# Tracing side-chain replacements in an antibody Fv against an archaeal MoaD family protein

The target was a MoaD family protein from Archaea, one of a group of small sulfur carriers with a ubiquitin-like fold. The site combined a largely hydrophobic sheet face, the polar residues around it and the C-terminal tail, which ends in a pair of glycines.

Target sequence: MRVKVQLFATLRRFGKEFEVEGNSLEEILKKLAERLGEEFYREIFDENGKIRSDRIITVDGRNIKDERPKLKEGSVIAIFPPIAGG

Starting Fv: VH: QVQLVQSGAEVKKPGSSVKVSCKASGGTFSNMAISWVRQAPGQGLEWMGGINLFIDFINYAQKFQGRVTITADESTSTAYMELSSLRSEDTAVYYCARLILYVDLKRSTFSIFFDIWGQGTTVTVSS VL: QSALTQPASVSASPGQSITISCTGTSSDLFDYAGPSWYQQHPGKAPKLLIFDSDIRASGVSHRFSGSKSGNTASLTISGLQAEDEADYYCSSLDENDLIVFGTGTKVTVL

The two are predicted to dock like this:
Amino acid sequence: MRVKVQLFATLRRFGKEFEVEGNSLEEILKKLAERLGEEFYREIFDENGKIRSDRIITVDGRNIKDERPKLKEGSVIAIFPPIAGG
Amino acid sequence: QVQLVQSGAEVKKPGSSVKVSCKASGGTFSNMAISWVRQAPGQGLEWMGGINLFIDFINYAQKFQGRVTITADESTSTAYMELSSLRSEDTAVYYCARLILYVDLKRSTFSIFFDIWGQGTTVTVSS
Amino acid sequence: QSALTQPASVSASPGQSITISCTGTSSDLFDYAGPSWYQQHPGKAPKLLIFDSDIRASGVSHRFSGSKSGNTASLTISGLQAEDEADYYCSSLDENDLIVFGTGTKVTVL
Repeated sequence: MRVKVQLFATLRRFGKEFEVEGNSLEEILKKLAERLGEEFYREIFDENGKIRSDRIITVDGRNIKDERPKLKEGSVIAIFPPIAGG
Repeated sequence: QVQLVQSGAEVKKPGSSVKVSCKASGGTFSNMAISWVRQAPGQGLEWMGGINLFIDFINYAQKFQGRVTITADESTSTAYMELSSLRSEDTAVYYCARLILYVDLKRSTFSIFFDIWGQGTTVTVSS
Repeated sequence: QSALTQPASVSASPGQSITISCTGTSSDLFDYAGPSWYQQHPGKAPKLLIFDSDIRASGVSHRFSGSKSGNTASLTISGLQAEDEADYYCSSLDENDLIVFGTGTKVTVL
């Protein structure tokens, strides 16, 4: 599946939008981190290689914490830093 | 329909603390982000800090770091703001407000805004 | 954290249009997050008018419109009416992802 990953707020220092091919959210974000480098990896993944629980991540407008998103061809993943203001 | 109802007015002496409550009715409290905003007499709005219950994240404006504590009780759907070491300059109306994160995927835009405000709590600090 | 800069006051006669500016400290601040606008009558809580630079909140008159260009956001009130006399605030995120309000603008209807 080819998907778009959009970065928002201060994450835009790494770029605004990327096209990535993968079959799961984790695979896609790890591939993107390989392209963008270690600083981006640490923004998204914890020391155990898990997606940080305080990141706001949506798939086609649906937050991954609310429901299990299904990736499809042309899906849009949006990522935000923690915003506690919030 | 979501409403935010705050605790009543407070009169405090310098050096004491105040704890203001903000009870949410309607909606799902565990998915809310609540901020605290104050307004001194004749002055503008000043963001103090907020709690995002959906991601379990709290942050404070630098000016208030060390004096403000924001908490929530999910069993009562109530957020709290405690301000310590009060001074006369802390005399203000204190609002709670719900923060909404908005994304437009077609425009690739992002916005945050306060859609629901509490009625405000007047805190007066005088000797 | 720096406040967003607004003019202290703006006045006009009924039926005229006014524009309130909101200026950030960096040239791309509103590319990070689109601003929102609030109206506040004396003694009342603020009320949301505009979010994401130009989207009206539910129930807000079409006389209110928003825009952005560079590091400046604008709120326009067309067909000015007496009830528009209030304080107006912009808000967005700063460079540290913290909430910031504008300095506020008092609108006077002559």

The structures and binding outcomes described here are predictions, with no affinity measurements behind them. Binder residues carry H: or L: for the heavy or light chain, target residues have no prefix, and numbering is sequential along each chain.

At the start, CDR-H3 lay across F8 and F80 on the sheet, CDR-H2 covered the K65 loop and the beginning of the tail, and the light chain met A9, T10 and R12. Each variant was built on the best design so far, called the reference, and compared with it. Replacements were carried forward only if the variant outperformed it.

## H:I51->K, H:T109->P and L:D97->A

With H:I51->K, H:T109->P and L:D97->A, the variant greatly underperformed the starting design in silico. L:D97 had hydrogen-bonded to T10 and rested against P81, whereas the heavy-chain residues had only grazed the target. Alanine cannot make those side-chain bonds, though lysine or proline might also have disturbed its own loop. The complex could not be modelled reliably, so the cause stayed uncertain.

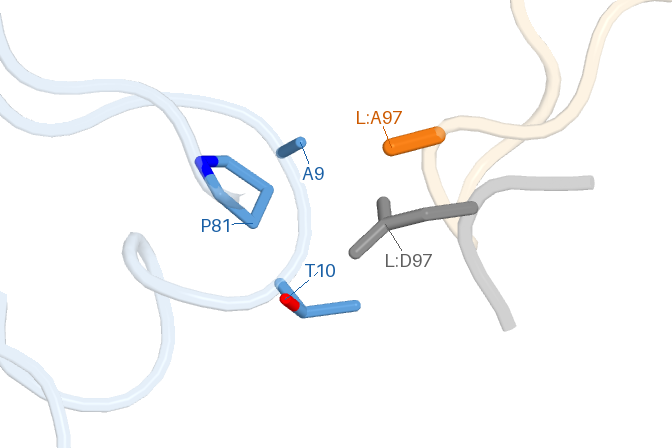
L:D97->A is shown near A9, T10 and P81, with the old side chain gray, the new one orange and target residues blue. Dashes in these pictures mark polar contacts in a single prediction; the description keeps to bonds found in a majority of the models.

## H:N59->S and H:F110->Q

The predicted effect of H:N59->S with H:F110->Q was negative. H:F110 had packed against F8, F80 and I83. Glutamine kept the aromatic neighbours and hydrogen-bonded to the A9 backbone, but lost I83. Since H:S59 skimmed A84 just as asparagine had, the likelier cost was a polar amide on a hydrophobic patch.

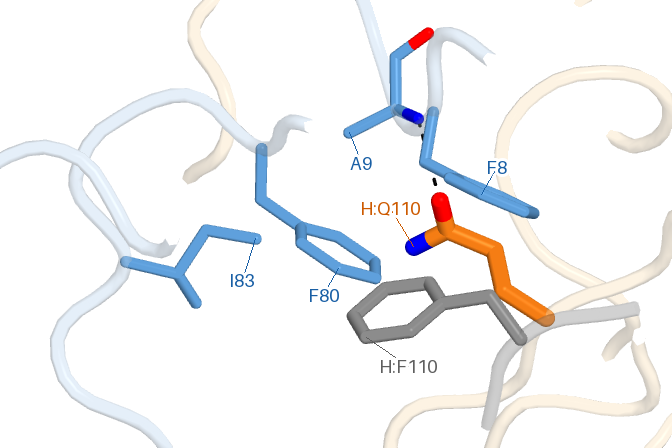
H:F110->Q is shown with F8, A9, F80 and I83.

## H:S35->N, H:L99->K and H:S108->T

Combining H:S35->N, H:L99->K and H:S108->T was about neutral in silico. H:N35 kept the bond to the G85 backbone, and H:K99 exchanged packing on G85 for bonds to the backbone of A84 and G86. H:T108 gained contact with Q6 and F8 but lost the side-chain bond to R12, while H:N52 switched from I83 to G86. Gains and losses may have cancelled.

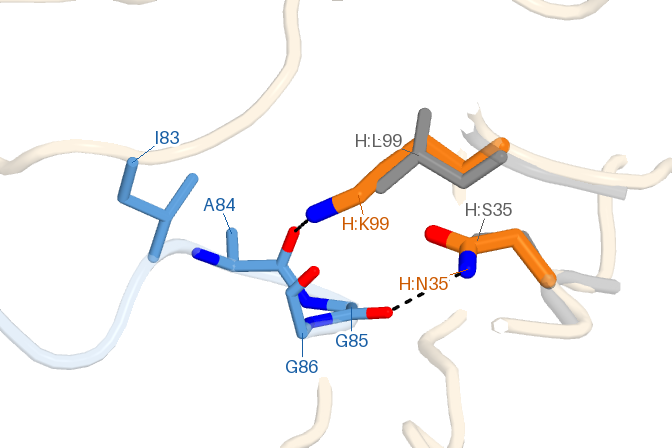
H:L99->K and H:S35->N appear beside the tail from I83 to G86.

## H:N59->F and H:F110->W

The variant carrying H:N59->F and H:F110->W roughly matched the reference in silico. H:F59 lay against P82, I83 and A84, where asparagine had hardly reached, and H:W110 kept F8 and F80 while trading I83 for A9. Nearby, H:I55 lost I56 and H:F57 lost I83, so the larger rings seemed mainly to redistribute the packing.

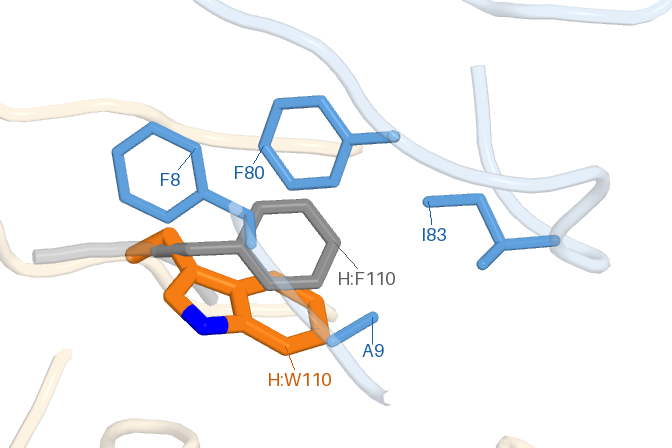
H:F110->W is drawn with F8, A9, F80 and I83.

## H:L105->I and H:F110->M

H:L105->I with H:F110->M outperformed the starting design in silico and became the reference. H:I105 kept V76, gave up D60 and gained a hydrogen bond from its backbone to Q6. H:M110 covered F8, A9 and F80, and H:V103 now reached F8. The branched isoleucine may have settled the loop against the sheet while methionine kept the patch under a nonpolar cover.

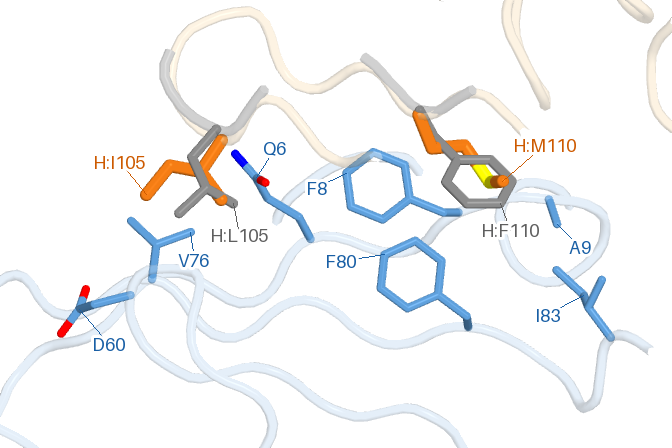
H:F110->M and H:L105->I are shown with Q6, F8, D60, V76 and F80.

## H:I100->V and L:N96->W

H:I100->V and L:N96->W together had no clear predicted effect. Valine lost the isoleucine's faint touch on G86, and tryptophan, like asparagine, only brushed T10. H:S35 gained a bond to the G85 backbone, but both replaced side chains looked peripheral.

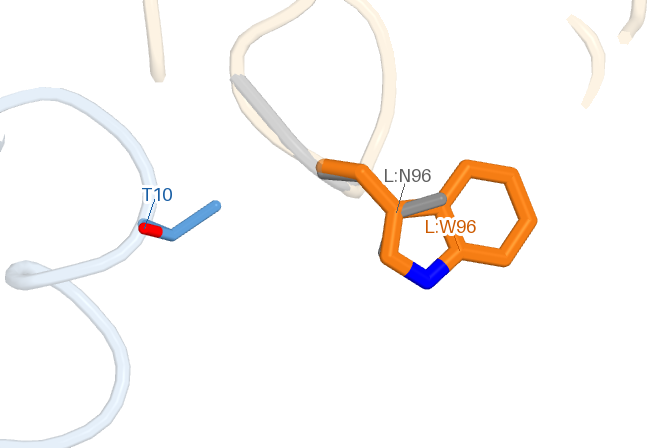
L:N96->W appears next to T10.

## H:N31->K, H:L99->T and L:Y32->Q

For H:N31->K, H:L99->T and L:Y32->Q, the predicted effect was strongly positive, and all were carried forward. H:N31 had lacked a stable partner, whereas lysine formed a salt bridge with D66. H:T99 preserved the packing on G85 and the main-chain bond with G86, and H:L101 gained I56.

L:Y32 had packed on A9, T10 and R12; the slimmer glutamine leaned on R12 and bonded to the A9 backbone. Some nearby contacts disappeared, including the L:D31 bond to R12. The new charge pair was an attractive explanation for the gain, but it was not tested alone.

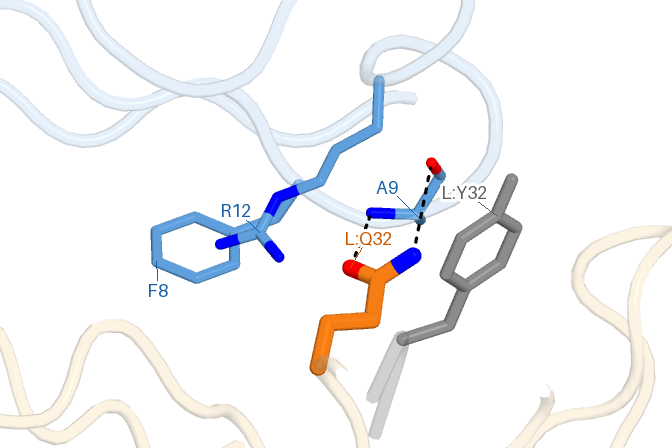
L:Y32->Q is shown with F8, A9 and R12, the old binder superimposed on the new pose.

## H:N59->L, H:L101->F and L:D97->K

The variant with H:N59->L, H:L101->F and L:D97->K underperformed by a wide margin in silico. No dependable model of its complex emerged, leaving only the old contacts as clues. H:N59 had been marginal, but H:L101 had fitted among I56, F80 and G86, where a ring might be crowded. Reversing the charge at L:D97 probably disrupted its bonding to T10.

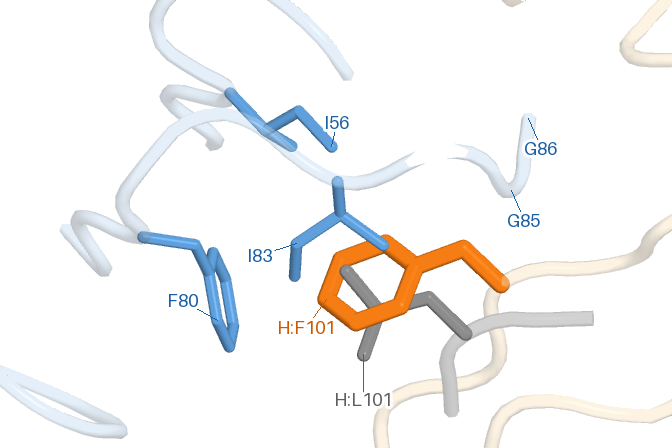
H:L101->F is drawn with I56, F80, I83, G85 and G86.

## H:A33->G, H:T99->Y and H:T109->I

A strongly negative predicted effect followed H:A33->G, H:T99->Y and H:T109->I. Glycine removed the methyl group that had rested on G85. H:Y99 packed on A84 and G85 and bonded to the I83 backbone, but lost the main-chain bond with G86, which H:L101 also stopped touching. H:I109 remained at the fringe of F8. The seat for the terminal glycines had apparently been distorted.

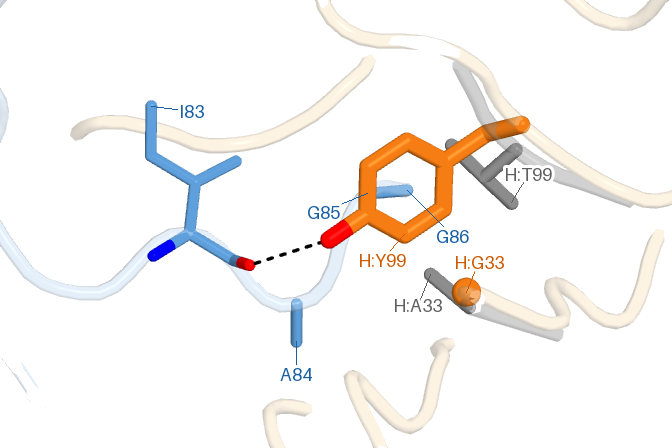
H:T99->Y and H:A33->G are shown with I83, A84, G85 and G86.

## H:K31->N, H:F57->Y and H:I100->S

Together, H:K31->N, H:F57->Y and H:I100->S underperformed the reference in silico. Returning to asparagine removed the D66 salt bridge, while H:Y57 kept P82 and I83 and H:S100 still just grazed G86. This strengthened the case for the salt bridge, although the added hydroxyl groups could have carried costs of their own.

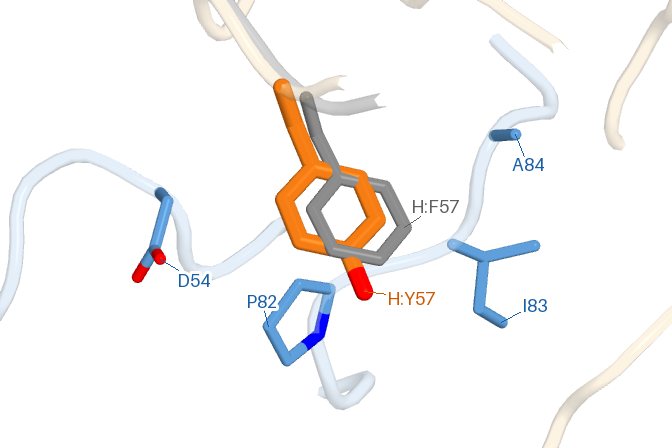
H:F57->Y appears with D54, P82, I83 and A84.

## H:N52->L, H:T99->H and H:S108->V

The predicted effect of H:N52->L, H:T99->H and H:S108->V was negative. The H:N52 amide had bonded to the backbone of I83 and G85, whereas leucine merely packed on I83. H:H99 lost the threonine's hold on G85 and G86. H:V108 gave up the side-chain bond to R12 and spread over Q6, F8 and K16, which seemingly did not offset the looser tail.

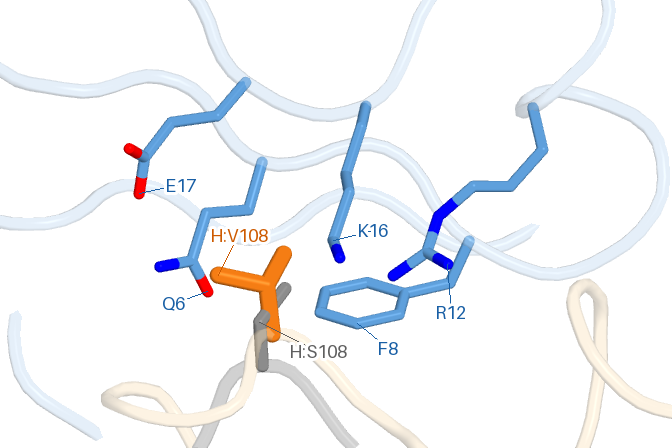
H:S108->V is shown with Q6, F8, R12 and K16.

## H:K31->R, H:I55->G and H:L101->S

With H:K31->R, H:I55->G and H:L101->S, the design underperformed heavily in silico. Arginine preserved the D66 salt bridge, pointing suspicion at the shortened side chains. H:G55 lost the packing on D54, I56 and P82, and H:S101 that on I56, F80 and G86. Their new hydrogen bonds, to K65 and G86 respectively, appeared a poor exchange for buried nonpolar surface. H:N52 also lost its bonds to the tail.

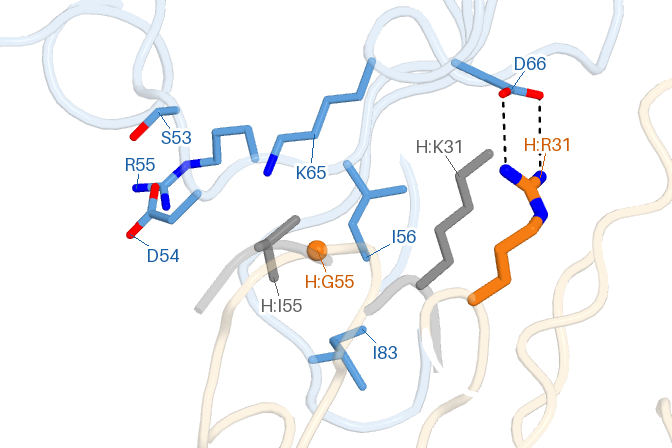
H:I55->G and H:K31->R are drawn with D54, I56, K65 and D66.

## H:G50->A, H:I55->L and H:F57->R

H:G50->A, H:I55->L and H:F57->R had a negative predicted effect. H:A50 stayed at the edge of A84, and H:L55 kept I56 but lost D54 and P82. H:R57 retained P82 and swapped packing on I83 for a bond to its backbone. H:N52 lost its bond to I83 and H:T99 its bond to G86, suggesting that the shape of CDR-H2 helped position the tail.

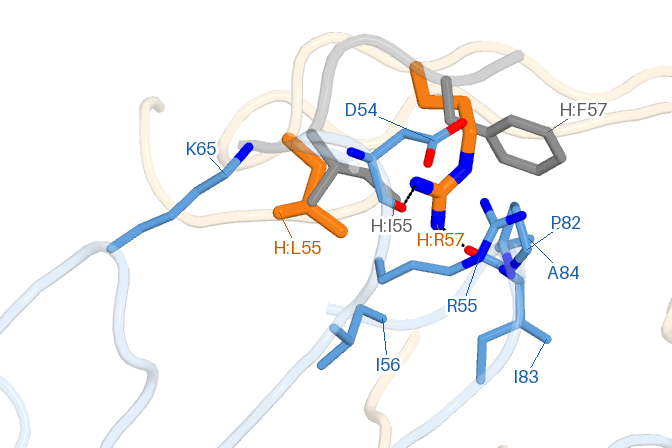
H:I55->L and H:F57->R appear with D54, I56, P82 and I83.

## H:A33->Y and H:N52->M

Pairing H:A33->Y with H:N52->M produced a large negative predicted effect. Tyrosine lost the alanine's contact with G85 and scarcely reached I83. Methionine packed on I83 without replacing the asparagine's hydrogen bonds. The tail gained contacts with H:W47 and H:N59 and lost some with H:I55 and H:F57, as though the extra bulk had displaced it.

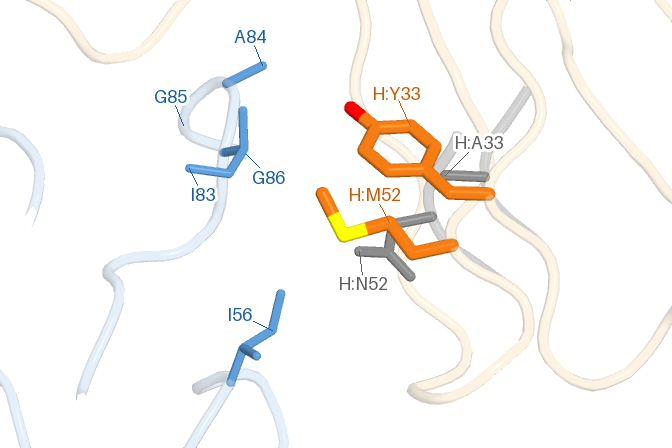
H:N52->M and H:A33->Y are shown with I56 and the tail from I83 to G86.

## H:V103->L, H:M110->F and L:A33->R

The variant with H:V103->L, H:M110->F and L:A33->R outperformed the reference in silico and took its place. The longer H:L103 reached A78 while keeping F8 and F80. Restored H:F110 added A9 to the methionine's contacts with those same rings. L:R33 only brushed A9, where alanine had made no lasting contact, so fuller coverage of the hydrophobic sheet was the more plausible source of the gain.

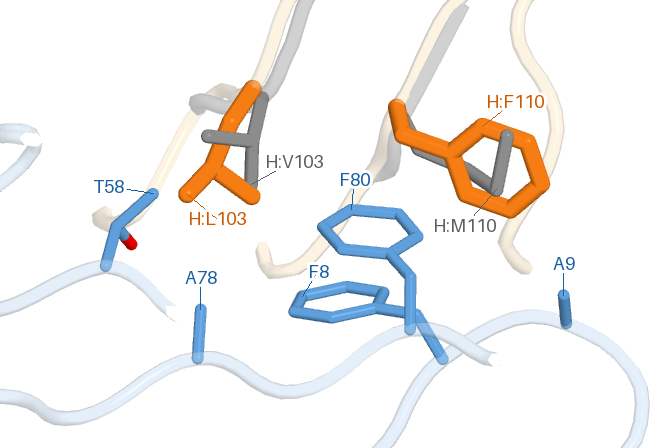
H:V103->L and H:M110->F are drawn with F8, A9, A78 and F80.

## H:F54->I, H:L101->V and L:R33->Y

For H:F54->I, H:L101->V and L:R33->Y, the predicted effect was sharply negative. H:F54 had spanned N63, K65 and D66; isoleucine touched K65 and G86 and lost the backbone bond to K65. H:V101 engaged the terminal glycines but no longer reached I56 or F80, and L:Y33 found no stable partner. H:L103 also lost F80 and H:I105 its bond to Q6, consistent with CDR-H3 loosening from the sheet.

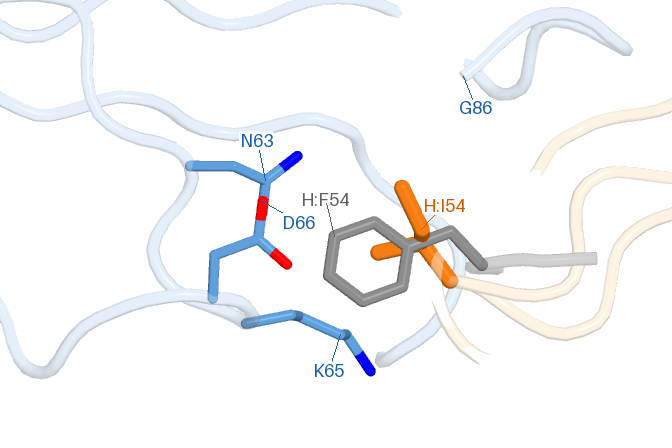
H:F54->I appears with N63, K65, D66 and G86.

## H:N52->W, H:N59->V and L:I99->P

The combination of H:N52->W, H:N59->V and L:I99->P greatly underperformed in silico. Tryptophan packed on I56 and I83 at the expense of the asparagine's bonds to the tail. H:V59 and L:P99, at previously marginal positions, also met I83. Meanwhile H:A33 lost G85, H:I55 lost P82 and H:F54 lost its bond to K65. Extra nonpolar contact apparently could not replace the original fit.

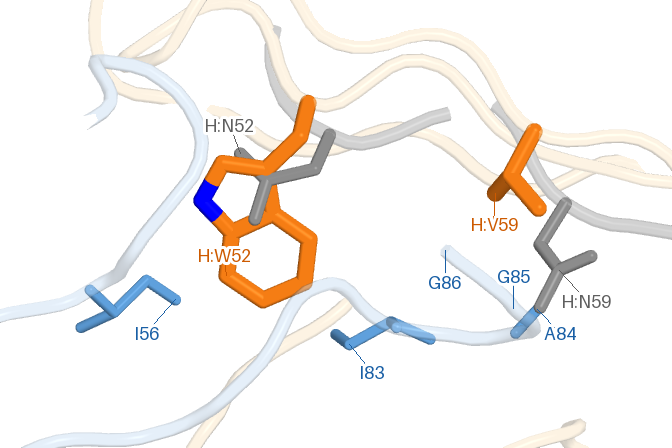
H:N52->W and H:N59->V are shown with I56, I83, A84, G85 and G86.

## The resulting design

The best design overall was the variant that introduced H:V103->L, H:M110->F and L:A33->R. It greatly outperformed the start in silico, and its interface was predicted with confidence. Its net replacements were H:N31->K, H:L99->T, H:V103->L, H:L105->I, L:Y32->Q and L:A33->R.

Final Fv: VH: QVQLVQSGAEVKKPGSSVKVSCKASGGTFSKMAISWVRQAPGQGLEWMGGINLFIDFINYAQKFQGRVTITADESTSTAYMELSSLRSEDTAVYYCARTILYLDIKRSTFSIFFDIWGQGTTVTVSS VL: QSALTQPASVSASPGQSITISCTGTSSDLFDQRGPSWYQQHPGKAPKLLIFDSDIRASGVSHRFSGSKSGNTASLTISGLQAEDEADYYCSSLDENDLIVFGTGTKVTVL

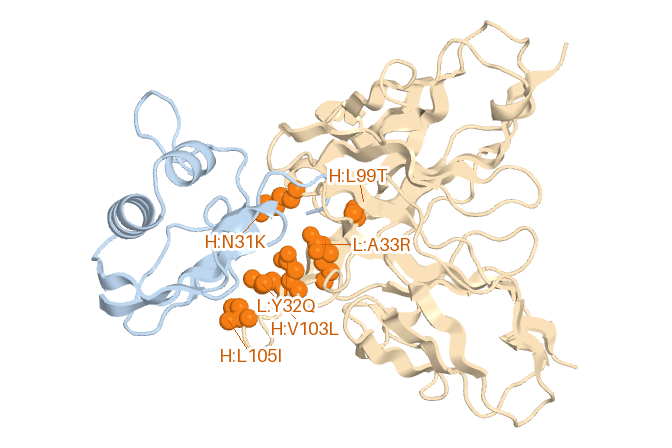
The whole final complex is shown with the target pale blue, the binder pale orange and the side chains that differ from the start as orange spheres.

## What this target wants from a binder

Replacements always came in groups, so preferences at single positions remain inferences. On the sheet, the predictions favored well-fitted hydrophobic side chains: H:L101 against I56 and F80, H:L103 over F8, A78 and F80, and H:I105 on V76. H:F110 completed that cover, with methionine and tryptophan also tolerated. H:F54 on the K65 loop and H:I55 and H:F57 around P82 extended the packing.

The tail offers mostly backbone, and there the predictions favored the amide of H:N52, the small H:A33 and the compact H:T99. Around the rim they favored polar partners: H:K31 opposite D66, L:D97 at T10, L:Q32 at the A9 backbone and H:S108 at R12.

They argued against hydrophobic replacements for H:N52, rings in place of H:T99, resizing H:A33 or H:L101, trimming H:F54 or H:I55, glutamine in place of H:F110, and removing the charge of H:K31 or L:D97. In these models, added contacts generally did not make up for dislodging the tail or uncovering the sheet.